The target is a YqcC-like domain-containing protein from Shewanella, and the binder is an antibody Fv.

Target sequence: MRTVNAREKLLALETELAKQGLLSTVAPTEQALASTTPFACDVMPFEQWLQFIFLPKMHYLIDNQMPLPTAISIAPMAEHVWAANIEYKRVIQLLTELDALLSHAP

Starting heavy and light chains: VH: QVQLQQSGPRLVRPSQTLSLTCAISGDSVSNTNFDWNWIRQSPSRGLEWLGYTYYSGSWNNDYAVSVKSRITVNPDTSRNQFTLQLNSVTPEDTALYYCARRRQYLPYFYWGQGTLVTVSS VL: QSALTQPASVSGSPGQSITISCTGTSSDIRLIERVSWYQQHPDKAPKVLLYYYRIRPSGVSSRFSGSKSGNTASLTISGLQAEDQADYHCSSRAPLNRFVFGGGTKLTVL

Computed backbone of the complex, before any changes:
């Protein structure tokens, strides 16, 4: 099932983010969480957008059997932001696989 | 800064309807990023989530199974508020009632100050 | 649909660390991962301390931290202070966007 595969990719992403020290135990402010800028790039680092906006939304949609996004492109932003960070290669790979998984018709 | 201001009667007789209002300032009841909840607290049952309303192109509701047959939560966009109606109350409905805002996708509430409602003859 | 279980009371002395547990009655691992913790002083509304079992909202003291093990989430309060005397509640988002609460834990600071 596409949703089962999506959940597995999200969990793998969270594990790799933790391994790379990219997860935070302190949330952005409520004002930052309200950003309407793509990837909230005006108010938070890319890894915090993943942790505090993208991942919670994806898990919420799966938990409530709601439609998943089908036109996403997160990996290009990751490749841009982390161009000098070879250590994040696995994170970028997981995002590439997630983009492919979600962008294909069910 | 969002603020939640509760109002409504503090004494209700058994079999009547309990009605409470939560006025919102600093945000809109129709803001699609939030849902608007009622939660109550009693010594015998602790904290109980009762239900919510939210807007996403249309108004949506869901209610706790324990009160589903008696509860209605209604938004009022013109007054920027939402209301609780709980029908056919008994003394077991005596509790401190809170309205609460939740940012969708997140699991926690921002709470109003509460209103103690006593159901007694 | 799952209940959350907390001890009825815990106590500690100023300067100590204490831990309050919140145990799910379901095998749904996501229930414990979605745990939020609230502090409630007498005659006050609950105030969030942590969500997703370990995340502090902006402005919450780092003396409050969270962890999980198996089907149990834990709130740890380090450097216990007199003003930490309060009730502590855990809650979670159950399936279909419903919410459940633990029975609450009264913390006494001696």
């Amino acid at each position: 099932m596409r949703t089962v595969n999506a959940r597995e990719k999200l969990l793998a992403l969270e594990t790799e983010l933790a391994k790379q020290g990219l997860l935070s135990t302190v949330a952005p402010t409520e004002q930052a969480l309200a950003s309407t800028t793509p990837f909230a790039c005006d108010v938070m680092p890319f890894e915090q957008w993943l942790q505090f906006i993208f991942l919670p939304k994806m898990h919420y949609l799966i938990d409530n059997q709601m439609p998943l996004p089908t036109a996403i492109s997160i990996a290009p932003m990751a490749e841009h932001v982390w161009a000098a960070n070879i250590e994040y290669k696995r994170v970028i790979q997981l995002l590439t696989e997630l983009d492919a998984l979600l962008s294909h018709a069910p | 800064q969002v603020q939640l201001q509760q109002s409504g009667p503090r004494l209700v007789r058994p079999s009547q309807t309990l009605s409470l209002t939560c006025a919102i300032s600093g945000d809109s009841v129709s803001n699609t990023n939030f849902d608007w909840n009622w939660i109550r607290q009693s010594p015998s049952r602790g904290l109980e989530w009762l239900g919510y309303t939210y807007y996403s192109g249309s108004w949506n509701n869901d209610y706790a199974v324990s009160v589903k047959s008696r509860i209605t939560v209604n938004p009022d966009t013109s007054r920027n508020q939402f209301t609780l109606q709980l029908n056919s109350v008994t003394p077991e409905d005596t509790a401190l009632y809170y309205c609460a805002r939740r940012r969708q996708y997140l699991p926690y509430f921002y709470w109003g100050q509460g209103t103690l409602v006593t159901v007694s003859s | 649909q799952s209940a959350l279980t907390q001890p009825a009371s815990v106590s500690g002395s100023p300067g100590q660390s204490i831990t309050i547990s919140c145990t799910g009655t379901s095998s749904d691992i996501r229930l414990i991962e979605r745990v939020s913790w609230y502090q409630q002083h007498p005659d006050k509304a609950p105030k969030v301390l942590l969500y997703y079992y370990r995340i502090r909202p902006s402005g919450v003291s780092s003396r409050f931290s969270g962890s999980k093990s198996g089907n149990t989430a834990s709130l740890t309060i380090s450097g216990l202070q007199a003003e930490d005397q309060a009730d502590y509640h855990c809650s979670s988002r159950a399936p279909l966007n419903r919410f459940v609460f633990g029975g609450g834990t009264k913390l006494t600071v001696l």

The site includes a target loop from S24 to T29, the helical residues E30 and L33 just beyond it, and a helical stretch from Q51 to N64, with R7 nearby. Numbering runs sequentially along each chain and follows no antibody scheme. All structures and binding outcomes here are computed, not measured. Each variant is compared with the baseline, the best design so far.

## Light-chain Y52→D

When Y52→D enters the starting design, predicted binding improves. In CDR-L2, the tyrosine rests against target P56, whereas the aspartate makes no lasting contact with the target. The contacts do not explain why giving up this packing helps. The swap joins the baseline.

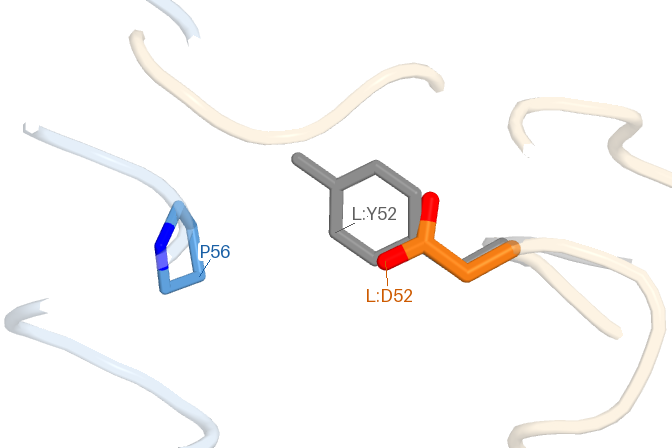
Light-chain Y52→D beside target P56, with the old side chain in gray, the new one in orange and the target in blue. The close-ups each come from a single predicted structure, whose polar contacts are dashed; the description keeps to bonds found in a majority of the models.

## Heavy-chain Q104→Y

Status of Q104→Y: predicted affinity is much higher than the baseline's. The CDR-H3 glutamine only grazes target Y60. Tyrosine packs against it, while neighboring heavy-chain Y105 loses its own contact with Y60. A broad aromatic ring probably suits the target's ring better than a flexible, polar amide does. The swap is carried forward.

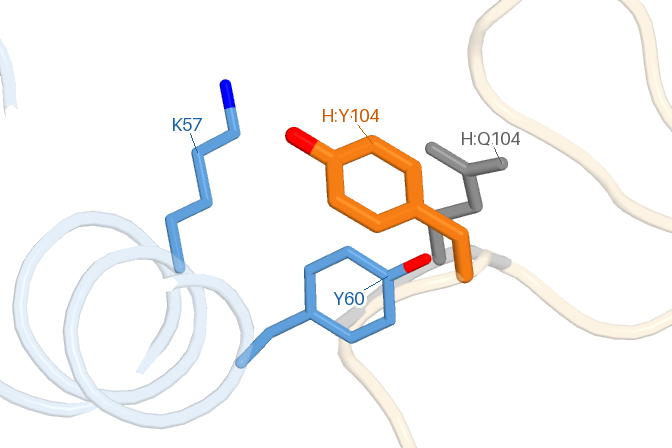
Heavy-chain Q104→Y with target K57 and Y60.

## Heavy-chain R103→Y

Consider R103→Y, which is predicted to hurt binding. This CDR-H3 arginine forms a salt bridge with target E30 and lies against target L33. Tyrosine keeps the L33 contact but trades the salt bridge for a hydrogen bond to the E30 backbone, apparently a poor exchange. The baseline keeps arginine.

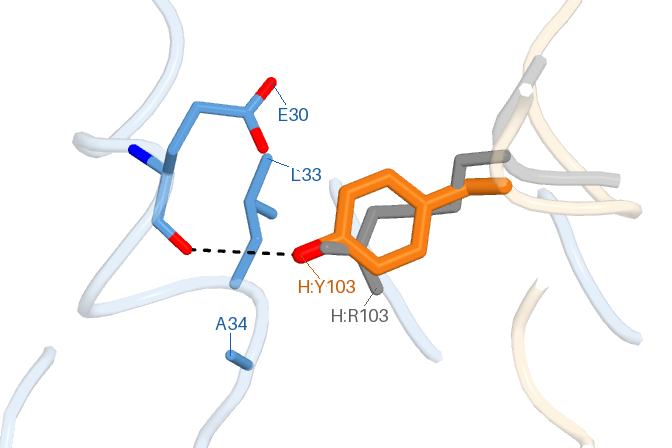
Heavy-chain R103→Y with target E30, L33 and A34.

## Light-chain I55→N

For I55→N, the predicted outcome is a large loss of affinity. The CDR-L2 isoleucine nestles against target T25, A27 and F52, where loop meets helix. Asparagine is similar in size but polar, and may fit this largely nonpolar patch badly. The variant cannot be placed reliably on the target, so its contacts are unknown. The swap is dropped.

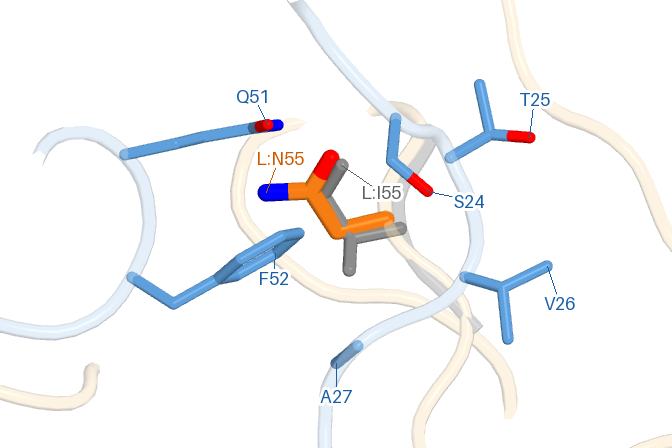
Light-chain I55→N with target S24 to A27, Q51 and F52.

## Light-chain I55→H

The I55→H variant shows greatly reduced binding in the prediction. Histidine still meets target F52 and adds a hydrogen bond to target Q51, but loses the packing on T25 and A27. Elsewhere, heavy-chain Y105 regains target Y60, and light-chain N97 gains a backbone hydrogen bond with target N64. These additions do not seem to replace a close nonpolar fit against the loop. Isoleucine stays.

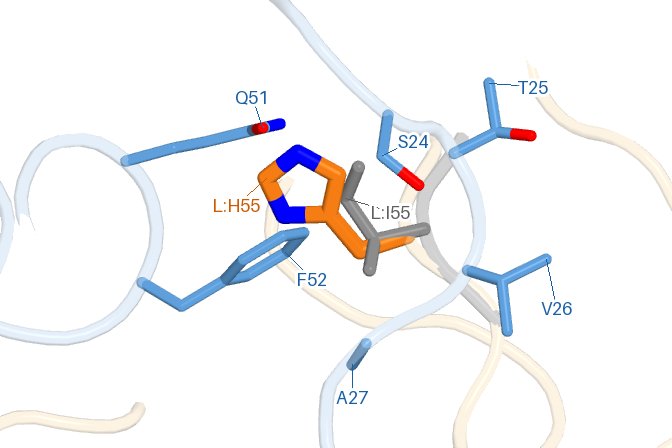
Light-chain I55→H with target S24 to A27, Q51 and F52.

## Heavy-chain Y104→V

Note: Y104→V is expected to weaken the complex substantially. Valine still touches target Y60, and heavy-chain Y105 returns to that residue too. Contact alone therefore appears insufficient, perhaps because a small branched side chain cannot cover the ring as tyrosine does. The baseline is unchanged.

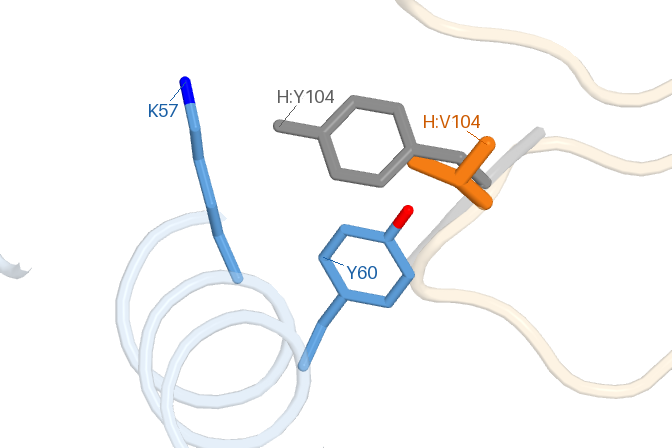
Heavy-chain Y104→V with target K57 and Y60.

## Light-chain R56→K

When R56→K is introduced into the baseline, predicted binding holds about steady. With either residue, this CDR-L2 position hydrogen-bonds through its main chain to the main chain of target T25 and A27. Those bonds use no side-chain atoms and the charge is preserved, which probably explains the tolerance. The swap is not carried forward.

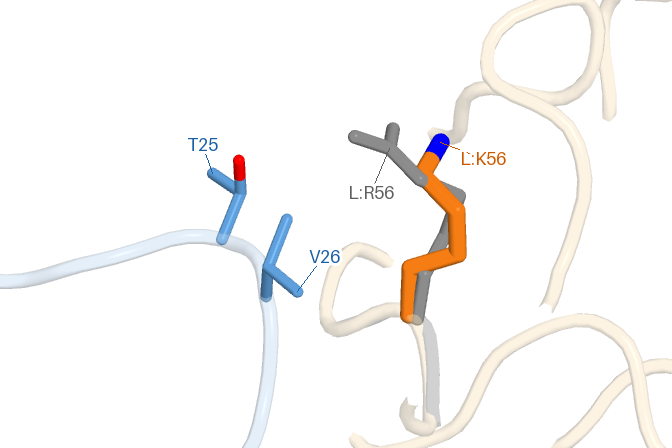
Light-chain R56→K with target T25 and V26.

## Light-chain I55→R

Status of I55→R: computed affinity falls far below the baseline's. No dependable bound arrangement emerges to compare with isoleucine's packing on target T25, A27 and F52. A long, charged side chain plausibly fails, as asparagine and histidine do, to supply a compact nonpolar surface. The swap is set aside.

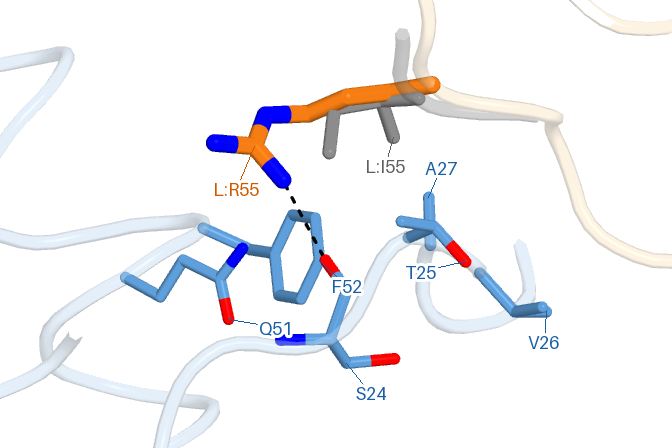
Light-chain I55→R with target S24 to A27, Q51 and F52.

## Heavy-chain Y108→K

Take Y108→K, which is predicted to hurt binding. In the current baseline, this CDR-H3 tyrosine only brushes target E30, while lysine forms a salt bridge with it. Heavy-chain Y105 also picks up target Y60, and light-chain N97 its backbone hydrogen bond with target N64.

The added contacts do not account for the decline. One possibility is that E30, already served by heavy-chain arginine, offers too little to another positive charge to repay the loss of the ring. Tyrosine is retained.

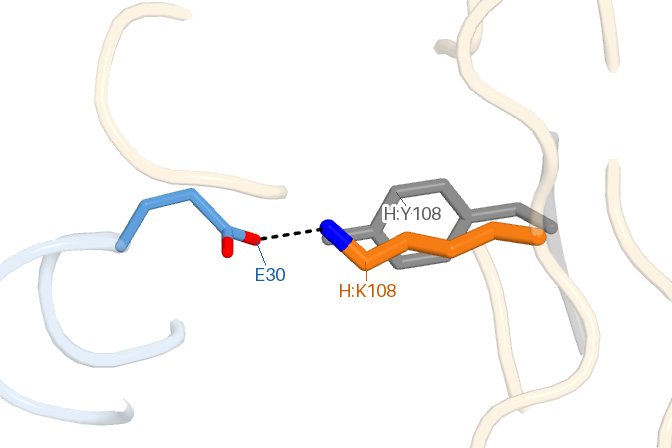
Heavy-chain Y108→K with target E30.

## Light-chain R54→L

For R54→L, the predicted outcome is essentially no change in affinity. The CDR-L2 arginine skims target L23, S24 and T25, and leucine settles against T25. This suggests that neither the charge nor the new packing matters much here. The baseline keeps arginine.

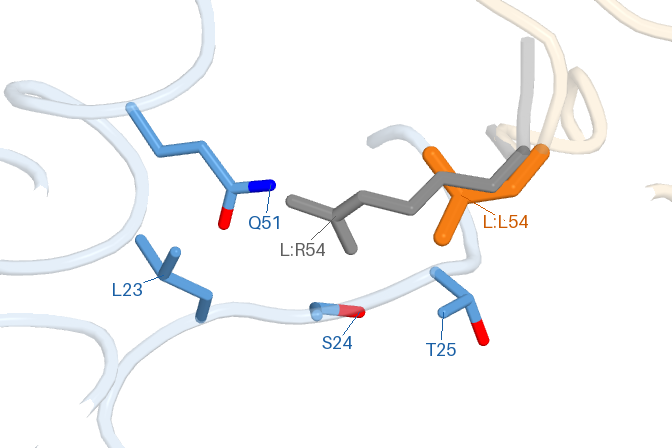
Light-chain R54→L with target L23, S24, T25 and Q51.

## Heavy-chain R103→K

The R103→K variant shows sharply reduced predicted binding. Lysine keeps the positive charge but hardly reaches target E30, and both the salt bridge and the packing on target L33 disappear. Heavy-chain Y105 regains target Y60 without making up the difference.

Arginine's longer reach and flat guanidinium group probably let it engage E30 and L33 together. That reading also fits the milder loss with tyrosine, which keeps L33 and a hydrogen bond to E30. The swap is dropped.

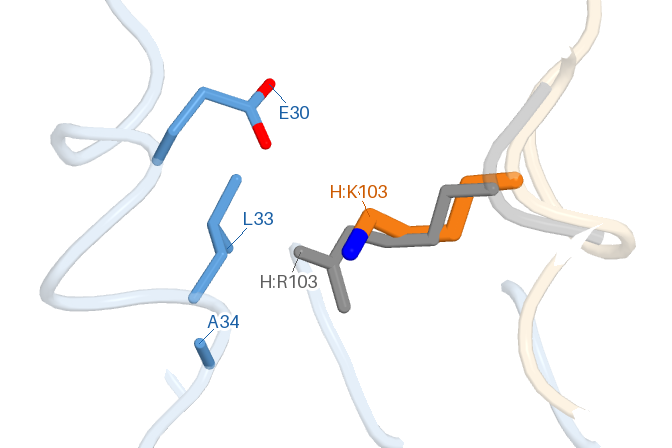
Heavy-chain R103→K with target E30, L33 and A34.

## Heavy-chain Y105→E

Note: Y105→E is expected to weaken the complex greatly. The CDR-H3 tyrosine lies across target P56 and K57, whereas glutamate makes only glancing contact with P56. The effect spreads: heavy-chain R103 loses target E30 and L33, and light-chain R34 loses its salt bridge with target D63. The ring may thus help seat the wider interface. Tyrosine stays.

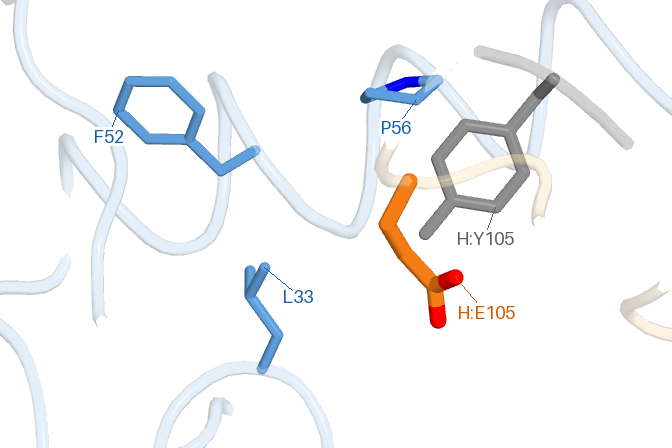
Heavy-chain Y105→E with target L33, F52 and P56, the old binder overlaid on the new pose.

## Heavy-chain Y104→H

When Y104→H is introduced into the baseline, modelled binding declines steeply. Histidine still packs against target Y60, heavy-chain Y105 joins it there, and light-chain N97 gains its backbone hydrogen bond with target N64. The contacts alone do not explain the drop. Together with glutamine and valine, the result suggests a need for tyrosine's larger ring or its hydroxyl. The baseline is unchanged.

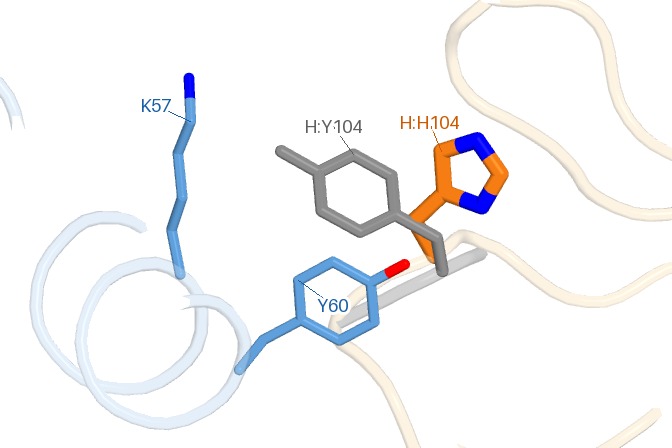
Heavy-chain Y104→H with target K57 and Y60.

## Light-chain R34→Y

Status of R34→Y: predicted affinity improves over the baseline. The CDR-L1 arginine forms a salt bridge with target D63 but also sits near the positive charge of target R7. Tyrosine hydrogen-bonds to D63 and packs against it, likely keeping a useful partner while easing repulsion.

Elsewhere, light-chain R30 now leans on target R7, heavy-chain Y105 regains target Y60, and light-chain N97 makes its backbone hydrogen bond with target N64. The latter two contacts also appear in weaker variants, so they are unlikely to explain the gain alone. The swap joins the baseline.

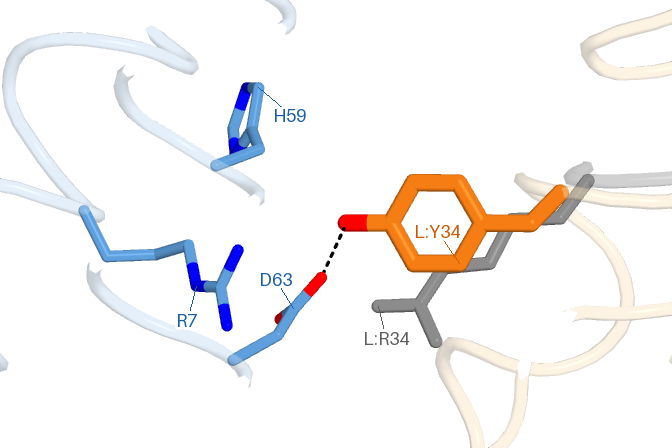
Light-chain R34→Y with target R7, H59 and D63.

## Light-chain I55→S

Consider I55→S, which is predicted to hurt binding. Isoleucine's packing on target T25, A27 and F52 gives way to faint contacts with T25, Q51 and F52. Light-chain L96 gains a main-chain hydrogen bond with target D63 and packs against target Q65.

Serine probably leaves the nonpolar patch underfilled. Its loss is milder than those of the larger polar replacements, perhaps because it is easier to accommodate, though the baseline has changed in between. Isoleucine is retained.

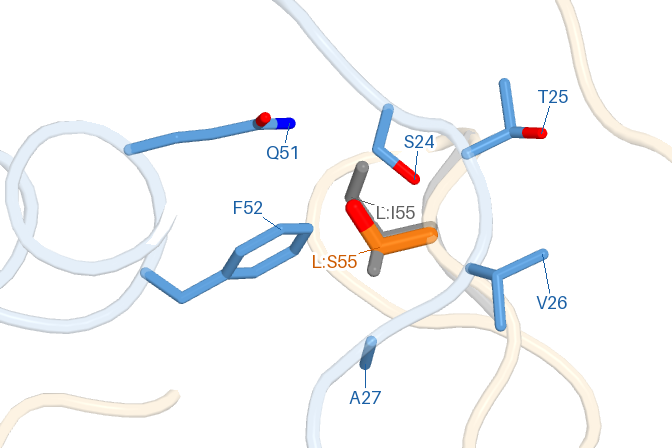
Light-chain I55→S with target S24 to A27, Q51 and F52.

## The best design

The best design carries light-chain Y52→D / heavy-chain Q104→Y / light-chain R34→Y. Its predicted binding is far better than the starting design's, and its interface is modelled with confidence.

Final heavy and light chains: VH: QVQLQQSGPRLVRPSQTLSLTCAISGDSVSNTNFDWNWIRQSPSRGLEWLGYTYYSGSWNNDYAVSVKSRITVNPDTSRNQFTLQLNSVTPEDTALYYCARRRYYLPYFYWGQGTLVTVSS VL: QSALTQPASVSGSPGQSITISCTGTSSDIRLIEYVSWYQQHPDKAPKVLLYDYRIRPSGVSSRFSGSKSGNTASLTISGLQAEDQADYHCSSRAPLNRFVFGGGTKLTVL

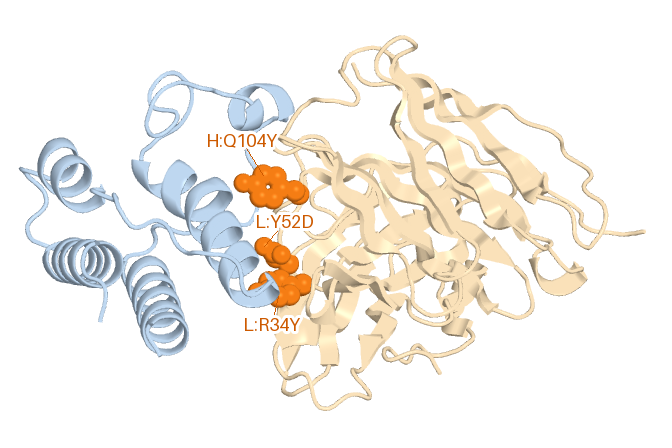
The whole final complex, with the target in pale blue, the binder in pale orange and the side chains that differ from the start as orange spheres.

## What the target wants

In heavy-chain CDR-H3, the predictions favor arginine at 103 to span target E30 and L33, tyrosine at 104 against target Y60, and tyrosine at 105 across target P56, K57 and Y60.

On the light chain, they favor nonpolar isoleucine at 55 against target T25, A27 and F52, and neutral tyrosine at 34 to engage target D63 without repelling target R7. Aspartate is preferred to tyrosine at light-chain 52, for reasons the contacts leave open. Light-chain 54 tolerates leucine, and 56, which binds through its backbone, tolerates lysine.

The predictions argue against polar or charged residues at light-chain 55. On the heavy chain, they disfavor smaller side chains at 104, glutamate at 105 and lysine at 108, despite its extra salt bridge. Even conservative-looking swaps, such as heavy-chain R103→K or Y104→H, are predicted to be costly at the positions that carry this interface.